The target is a NUDIX domain-containing protein from Halobacteriales, possibly a single domain of it.

Target sequence: MIAVSPDYCPDCGSDLSTTDFEGRDRDYCPSCERTWWRQSVPTTSVTVREADRVLLIQRSAGRDAGRWDLPAGHPEHDEPAREAVARELREETGLAVAPHDLDLVGTVLSEGPRANYRSINYRTDRAATDGEVTAGSDAADARFVPVESVRAGDVDVRNLGRLRLRDSGVLE

Starting binder: MNEELLEELSKFSRESVERLLKGAKDDYEDGFYSYEVPFKDEDGNPAPKKEALKLAIEEIEKYLASQ

Predicted structure:
């Protein structure tokens, strides 16, 4: 199980071959007699609505620095997705939410050059959250933005964020 | 020209379309092809994502040039 195609066997460092397993090509280590299967990387997001506004964060770094997205992040390997969403929401925006107040609204697959990402998308209302919005140290900004501004294209939302907003009904 | 895409583009200001185009081009160059665009291959099936995004970029460019 691995997120990216390995250059060498992750267990022993030997060169890999390709084998046909159940009609698919798999990386194979002849020394370990083991196949290596690619899997998408899980990520989570949450759309927090307050009437006709939606909570967005501005990314501070990386290829999409300065662009907007939903509060989002990766669950730890042993962390339930709802708990990851609640944790990321607090870390990025200061808002607290109980995991059971999060509604699963969809999933999307986002394909990248090294890895594919599977975003598990939740929604909740501002009324179900506690606290005041404060951008976390990892975000350049965090604020509620008019839904109409997002729909008009007036907010520069990165593509994965647009896919997430479609799942939650903010975008069509 | 893809009528579905053109209809969607007409709902946005020129400035917003230019911003979407820049983002799409950056993503195409960087290998991020997961766009929901209404393009089909020569057999009528949904086009591969990379080709579909390339076609969408080209149609957006033509749209902007025609405005």
């Amino acid at each position: 199980m691995i997120a990216v195609s390995p250059d060498y066997c992750p267990d022993c460092g030997s060169d890999l071959s390709t084998t046909d397993f159940e009609g698919r090509d798999r990386d194979y280590c002849p020394s370990c007699e083991r196949t290596w299967w690619r899997q998408s990387v899980p990520t989570t997001s949450v759309t927090v609505r307050e009437a006709d506004r939606v909570l967005l964060i501005q990314r501070s770094a990386g290829r999409d620095a300065g662009r907007w997205d939903l509060p989002a992040g990766h669950p730890e390997h042993d962390e339930p997705a709802r708990e990851a969403v609640a944790r990321e929401l607090r870390e990025e925006t200061g808002l607290a939410v109980a995991p059971h107040d999060l509604d699963l609204v969809g999933t999307v697959l986002s394909e990248g050059p090294r890895a594919n990402y599977r975003s598990i998308n939740y929604r909740t209302d501002r009324a179900a959250t506690d606290g005041e919005v404060t951008a976390g140290s990892d975000a350049a900004d965090a604020r509620f933005v008019p839904v109409e501004s997002v729909r008009a294209g007036d907010v520069d939302v990165r593509n994965l964020g647009r896919l997430r907003l479609r799942d939650s009904g903010v975008l069509e | 020209m893809n009528e579905e895409l053109l209809e969607e583009l007409s709902k946005f200001s020129r400035e917003s379309v230019e911003r979407l185009l820049k983002g799409a081009k950056d993503d195409y160059e960087d290998g991020f092809y997961s766009y929901e665009v209404p393009f089909k291959d020569e057999d009528g099936n949904p086009a591969p994502k990379k080709e579909a995004l390339k076609l969408a970029i080209e149609e957006i460019e033509k749209y902007l040039a025609s405005q």

The starting design is a 67-residue minibinder with three helices and a long loop between the second and third. It has no reliably modelled position on the target. All structures and binding outcomes here come from computation, and none has been measured.

## Variant 1: positions 8, 12 and 49

The substitutions are glutamate 8 to methionine in the first helix, phenylalanine 12 to methionine in the following loop, and lysine 49 to glycine in the third helix. With the start unplaced, the old residues have no assignable contacts.

The variant greatly outperforms the start in silico and becomes the working design. Met12 rests on target Ala152, while Met8 and Gly49 graze target Arg162 and Glu111. The binder now has a defined position, though this comparison cannot apportion the credit.

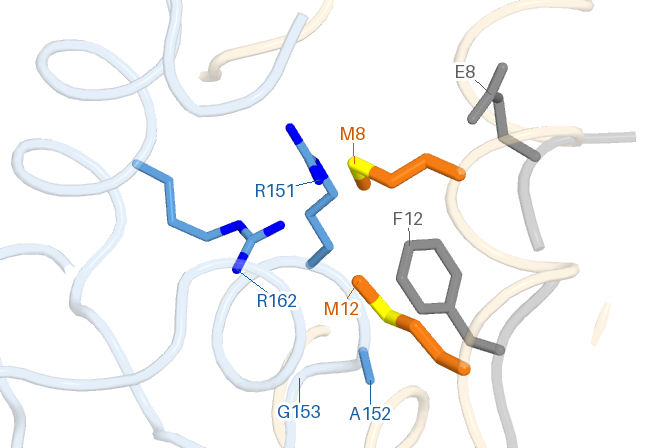
Phenylalanine 12 to methionine and glutamate 8 to methionine near target Ala152 and Arg162, with old side chains gray, new ones orange and target residues blue. Each close-up shows one of several predicted models, with close polar atoms joined by dashes; the text goes by what most predictions agree on, which may be fewer bonds.

## Variant 2: positions 4, 11 and 30

This variant changes glutamate 4 to tryptophan, lysine 11 to proline and aspartate 30 to glutamate. Glu4 forms a salt bridge with target Arg166, Lys11 brushes target Ala152, and Asp30 lies against target Arg63 in another salt bridge.

The combination is computed to be unfavorable and is dropped. Trp4 meets Arg166 without a charge pair, Pro11 touches target Arg151, and Glu30 keeps the salt bridge but loses the packing. Weaker charge pairing or a proline-strained helix could be responsible.

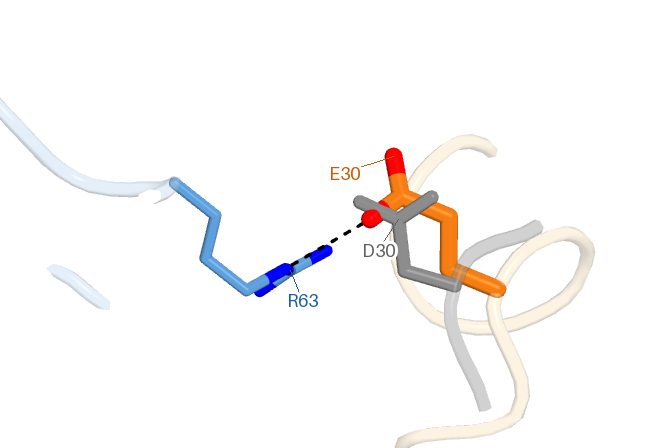
Aspartate 30 to glutamate beside target Arg63.

## Variant 3: position 24

In the second helix, alanine 24 to threonine replaces a residue that only just reaches target Asn159.

The substitution is predicted to be helpful and joins the working design. Thr24 hydrogen-bonds to Asn159, while binder Arg19 and Ser34 gain contact with target Asp156 and Leu160. A small hydroxyl-bearing side chain seems to satisfy the asparagine's amide without crowding it.

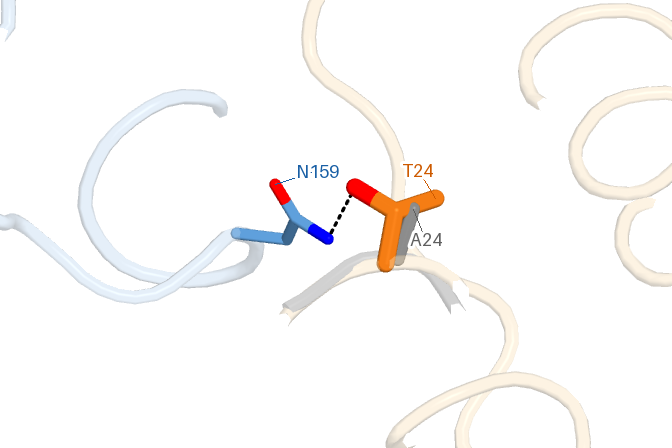
Alanine 24 to threonine beside target Asn159.

## Variant 4: position 16

Next is serine 16 to arginine, also in the second helix. Ser16 sits against target Gly153 and hydrogen-bonds to the backbone of that residue and Ala152.

This is predicted to be severely damaging and is discarded. The binder can no longer be placed with confidence, probably because a long arginine cannot fit so close to the target backbone.

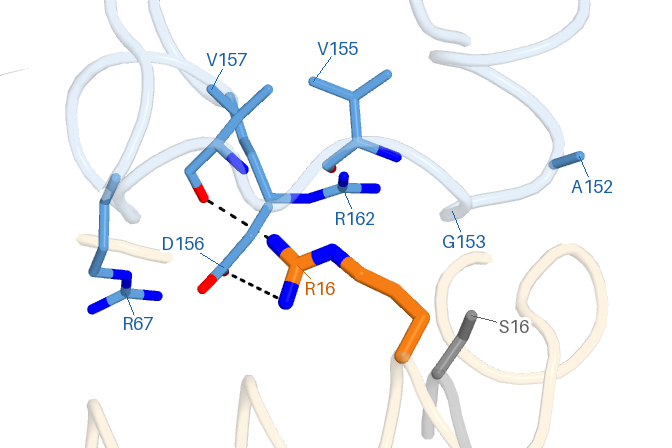
Serine 16 to arginine near target Ala152, Gly153 and Asp156.

## Variant 5: position 12

Methionine 12 to phenylalanine restores the starting residue where Met12 rests on target Ala152.

The variant underperforms badly in silico, so methionine stays. Phe12 touches both Ala152 and Gly153, but binder Ser16 loses its hydrogen bond to Ala152 and Ser34 leaves target Leu160. The rigid ring may disturb a fit that flexible methionine allows, which suggests Met12 contributed to the gain in variant 1.

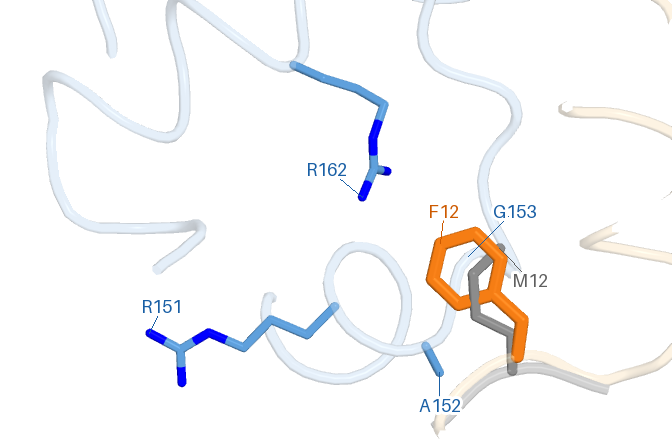
Methionine 12 to phenylalanine near target Ala152 and Gly153.

## Variant 6: position 32

Phenylalanine 32 to valine alters the long loop, where the ring lies across target Arg63, Gly112 and Pro113.

The result is computed to be highly unfavorable, and Phe32 is retained. No dependable binding arrangement emerges. Glycine and proline offer a surface well suited to a flat ring, and valine is probably too short to cover it.

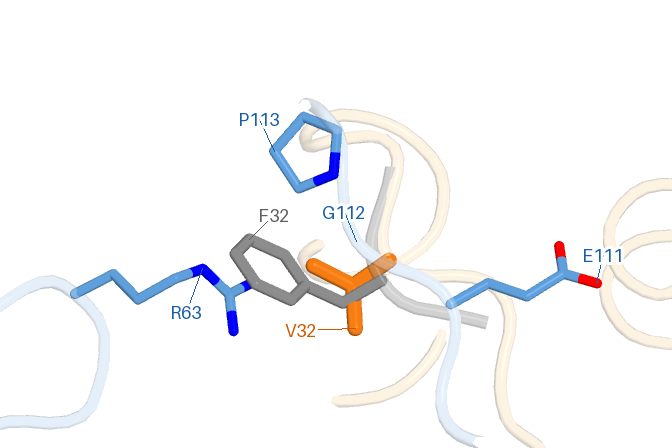
Phenylalanine 32 to valine near target Arg63, Gly112 and Pro113.

## Variant 7: position 35

Tyrosine 35 to phenylalanine removes the hydroxyl from a loop residue that leans on target Asn159.

Predicted to be strongly advantageous, this substitution enters the working design. Phe35 still leans on Asn159, and binder Pro38 now meets target Arg166. The hydroxyl may have been costly to bury, but the contacts explain little of so large a gain.

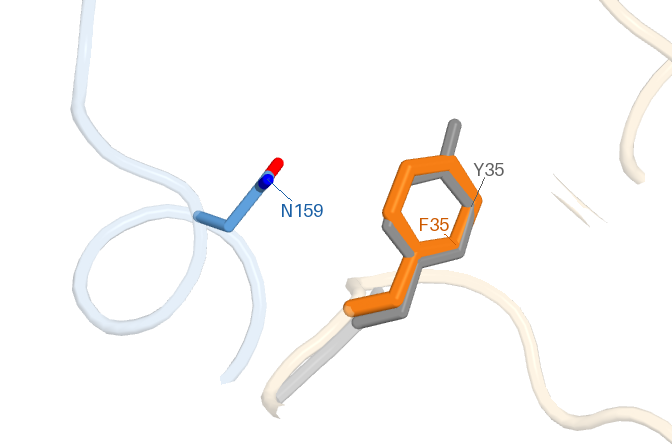
Tyrosine 35 to phenylalanine beside target Asn159.

## Variant 8: position 33

The substitution is tyrosine 33 to valine. Tyr33 lies against Glu111 in a target strand, and their backbones are hydrogen-bonded.

The variant underperforms in silico and is set aside. Val33 preserves both interactions, yet hydrogen bonds from binder Ser34 to target Ser110 and from binder Gly49 to Glu111 disappear. The larger tyrosine may help hold its surroundings against the strand.

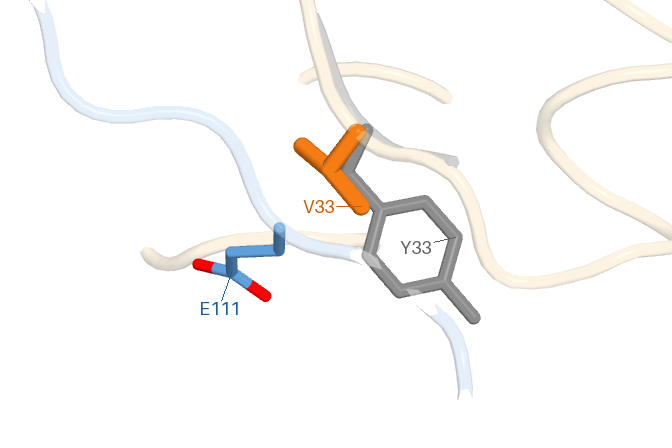
Tyrosine 33 to valine beside target Glu111.

## Variant 9: position 35

Phenylalanine 35 to isoleucine puts a branched aliphatic side chain in place of the ring against target Asn159.

The prediction is that this is very harmful, and Phe35 stays. Ile35 leaves Asn159 and only skims target Leu163. Binder Ser34, Glu36 and Pro38 lose contact with target Leu160, Leu171 and Arg166, respectively. Hydrophobicity alone appears insufficient, and the ring's shape may seat this whole stretch.

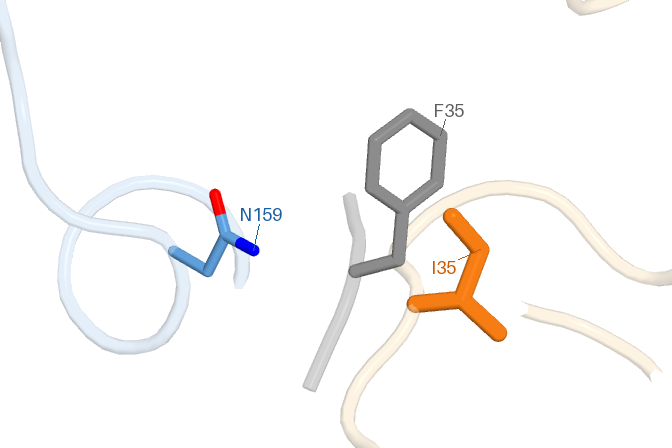
Phenylalanine 35 to isoleucine beside target Asn159.

## Variant 10: positions 19, 30 and 35

Here arginine 19 to lysine accompanies aspartate 30 to phenylalanine and phenylalanine 35 to leucine. Arg19 hydrogen-bonds to the backbone of target Gly153, Asp30 pairs with target Arg63, and Phe35 contacts target Asn159.

Together they are computed to be very unfavorable, and none is kept. The binder's placement becomes uncertain. Losing arginine's hydrogen-bonding geometry, the acidic group or the ring could each contribute.

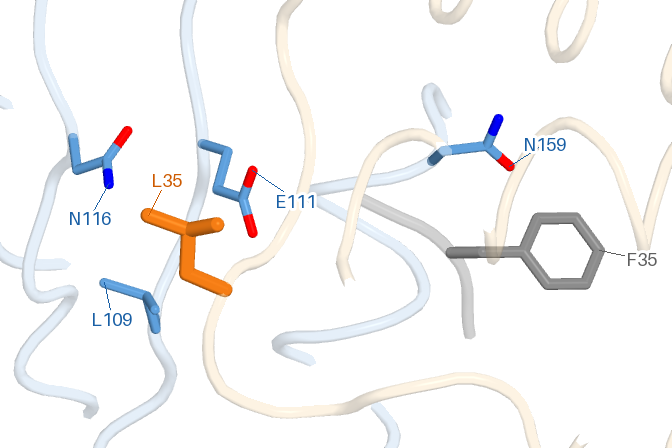
Phenylalanine 35 to leucine near target Glu111 and Asn159, with the variant laid onto the working design's pose.

## Variant 11: position 37

Valine 37 to leucine lengthens a loop residue in marginal contact with target Arg166.

A large drop in predicted performance marks this as damaging, so valine remains. Leu37 presses on Arg166 and binder Glu36 gains a salt bridge to it, but Thr24 and Phe35 lose their interactions with target Asn159, as does Ser34 with target Leu160. The extra bulk probably shifts the loop away from more valuable contacts.

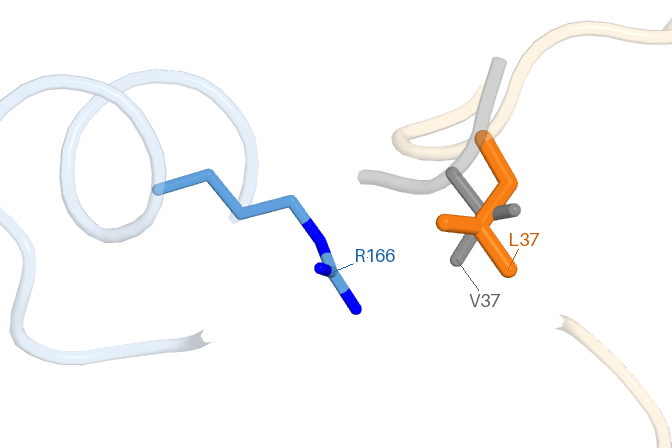
Valine 37 to leucine beside target Arg166.

## Variant 12: positions 11, 24 and 37

The substitutions are lysine 11 to arginine, threonine 24 to asparagine and valine 37 to isoleucine. Lys11 and Val37 lightly touch target Ala152 and Arg166, and Thr24 hydrogen-bonds to target Asn159.

This set is predicted to be harmful and is not adopted. Asn24 keeps the hydrogen bond and Ile37 stays peripheral, but Arg11 approaches the like-charged target Arg151, and binder Phe35 slips off Asn159. Repulsion and a shifted loop are both plausible causes.

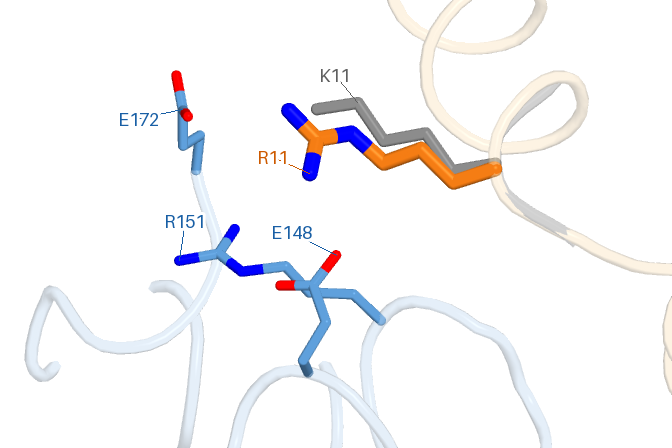
Lysine 11 to arginine near target Glu148, Arg151 and Glu172.

## Variant 13: position 32

Phenylalanine 32 to tyrosine adds a hydroxyl to the ring covering target Arg63, Gly112 and Pro113.

It is predicted to be tolerated, with essentially no change, and the working design keeps Phe32. Tyr32 covers the same residues, supporting the idea that the ring is what matters here.

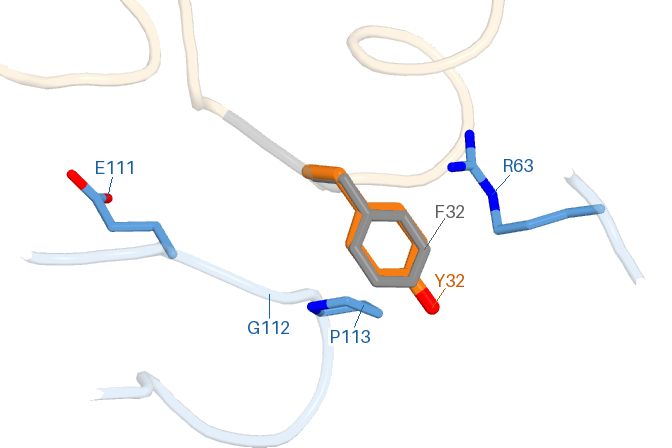
Phenylalanine 32 to tyrosine near target Arg63, Gly112 and Pro113.

## Variant 14: positions 27, 31 and 35

This variant combines aspartate 27 to histidine, glycine 31 to valine and phenylalanine 35 to leucine. Asp27 forms a salt bridge with target Arg63 and a hydrogen bond with Asn159, despite the like-charged target Asp64 nearby. Gly31 skirts target Glu111, Gly112 and Pro113, while Phe35 leans on Asn159.

It underperforms by a wide margin in silico and is dropped, with no trustworthy placement. The missing acid, crowding at position 31 or the lost ring might be responsible.

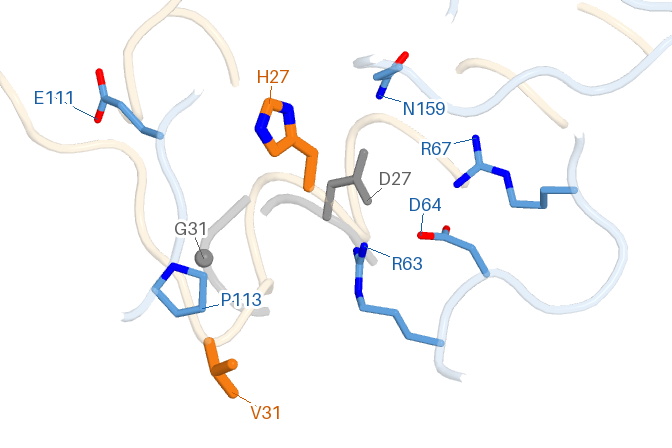
Aspartate 27 to histidine and glycine 31 to valine near target Arg63, Pro113 and Asn159, with the variant laid onto the working design's pose.

## Variant 15: position 24

Threonine 24 to histidine enlarges a hydrogen-bonding partner of target Asn159.

The outcome is computed to be strongly unfavorable, and Thr24 stays. His24 keeps the bond and also presses against Asn159, but binder Ser34, Phe35 and Glu36 lose their packing with target Leu160, Asn159 and Arg166. Histidine probably takes up room that the loop needs.

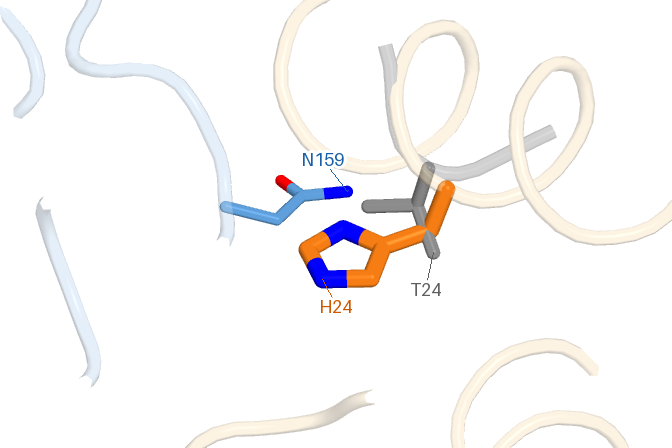
Threonine 24 to histidine beside target Asn159.

## Variant 16: position 36

Glutamate 36 to leucine replaces a loop residue that lies along target Arg162, Arg166 and Leu171 and forms a salt bridge with Arg162.

Leucine is predicted to be harmful here and is not carried forward. It keeps the packing, adds target Leu163 and makes a backbone hydrogen bond to Arg166. However, the salt bridge goes, and binder Ser34, Phe35 and Pro38 lose contacts. This arginine-rich patch seems to prefer an acid.

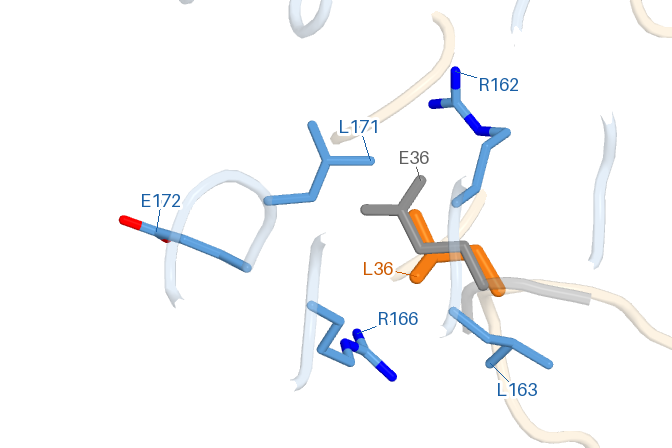
Glutamate 36 to leucine among target Arg162, Leu163, Arg166 and Leu171.

## Variant 17: positions 4, 24 and 36

The changes are glutamate 4 to aspartate, threonine 24 to glutamate and glutamate 36 to glutamine. Glu4 and Glu36 form salt bridges with target Arg166 and Arg162, and Thr24 bonds to target Asn159.

The combination is predicted to be highly damaging and is discarded. Asp4 has no persistent contact, Glu24 hardly reaches Asn159, and Gln36 hydrogen-bonds to Arg162 and Arg166 without a charge pair. Binder Phe35 also leaves Asn159. These losses may add up, but their shares are unknown.

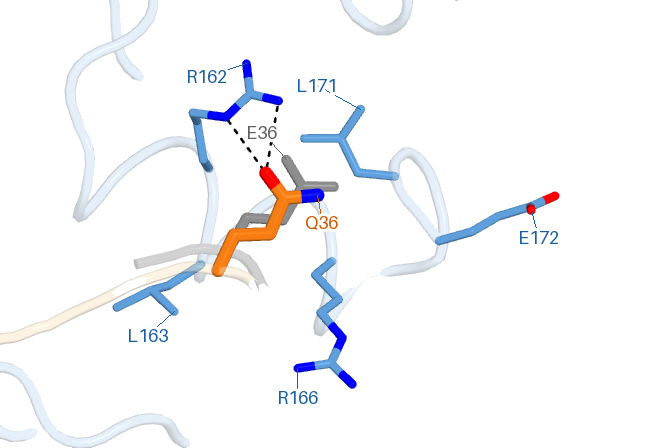
Glutamate 36 to glutamine near target Arg162, Arg166 and Leu171.

## Variant 18: position 4

Glutamate 4 to aspartate now appears alone, shortening the acid paired with target Arg166.

The substitution is predicted to be harmless but no improvement, so Glu4 stays. Asp4 keeps the salt bridge, and binder Glu36 also pairs with Arg166, while Pro38 loses touch with it. Either acid seems adequate, which points to positions 24 and 36, or to the combination, in variant 17.

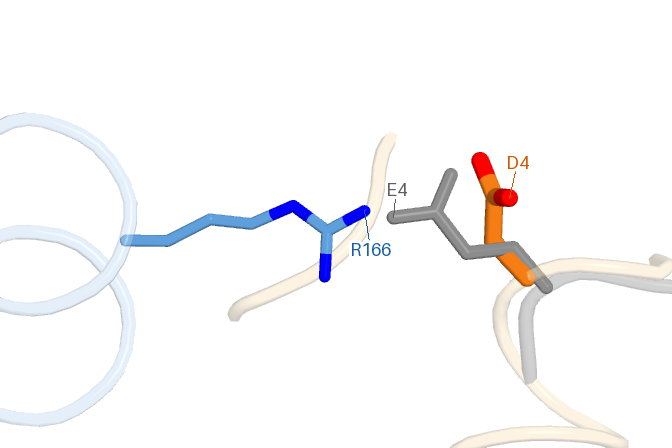
Glutamate 4 to aspartate beside target Arg166.

## Variant 19: position 32

Phenylalanine 32 to aspartate puts a small acid in place of the ring on target Arg63, Gly112 and Pro113.

The variant falls far behind in silico, underperforming the working design, and is dropped. Asp32 abandons that surface for a salt bridge with target Arg158. Binder Asp27 switches from target Arg63 to Arg67, and Asp26 pairs with Arg63 instead. The new charge pairs apparently cannot replace aromatic packing.

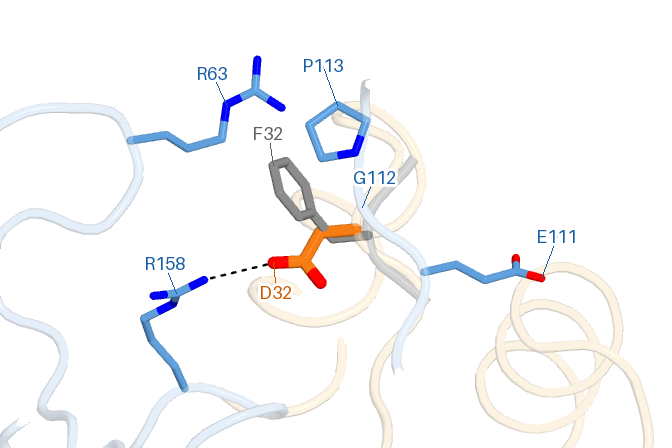
Phenylalanine 32 to aspartate near target Arg63, Pro113 and Arg158.

## What this target wants

The best design is variant 7, which differs from the start at Met8, Met12, Thr24, Phe35 and Gly49. It greatly outperforms the start in silico and has a confidently predicted interface.

Final binder: MNEELLEMLSKMSRESVERLLKGTKDDYEDGFYSFEVPFKDEDGNPAPGKEALKLAIEEIEKYLASQ

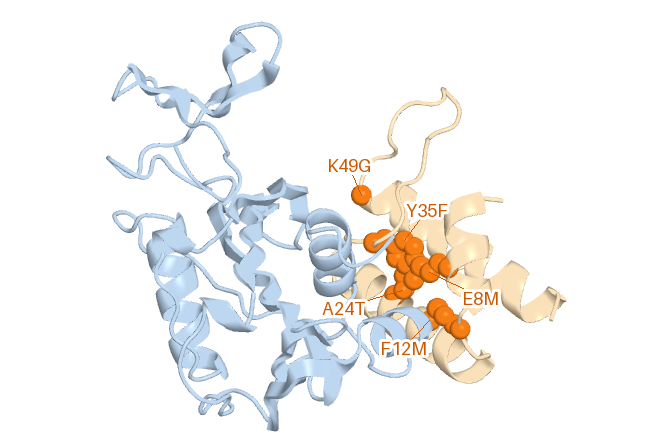
The final complex, with the target pale blue, the binder pale orange and side chains that differ from the start as orange spheres.

The predictions favor an interface built around the binder's long loop. Position 32 needs an aromatic ring, phenylalanine or tyrosine, over target Arg63, Gly112 and Pro113. Position 35 does best with phenylalanine against target Asn159, with compact Thr24 hydrogen-bonding to the same residue. Tyr33 and Ser34 hold the target strand at Glu111 and Ser110. At target Ala152 and Gly153, the predictions favor flexible Met12 and small Ser16, with Arg19 also bonding to the backbone.

Acids face the target's arginines: glutamate or aspartate at position 4 for Arg166, Glu36 for Arg162, and Asp27 and Asp30 for Arg63, although those last two were changed only alongside other residues.

The predictions disfavor extra bulk at positions 16, 24 and 37, a ring at 12, non-aromatic replacements at 32, 33 and 35, and loss of the acid at 36. A new local contact tends to be a poor trade when it pulls binder Ser34 and Phe35 away from target Leu160 and Asn159.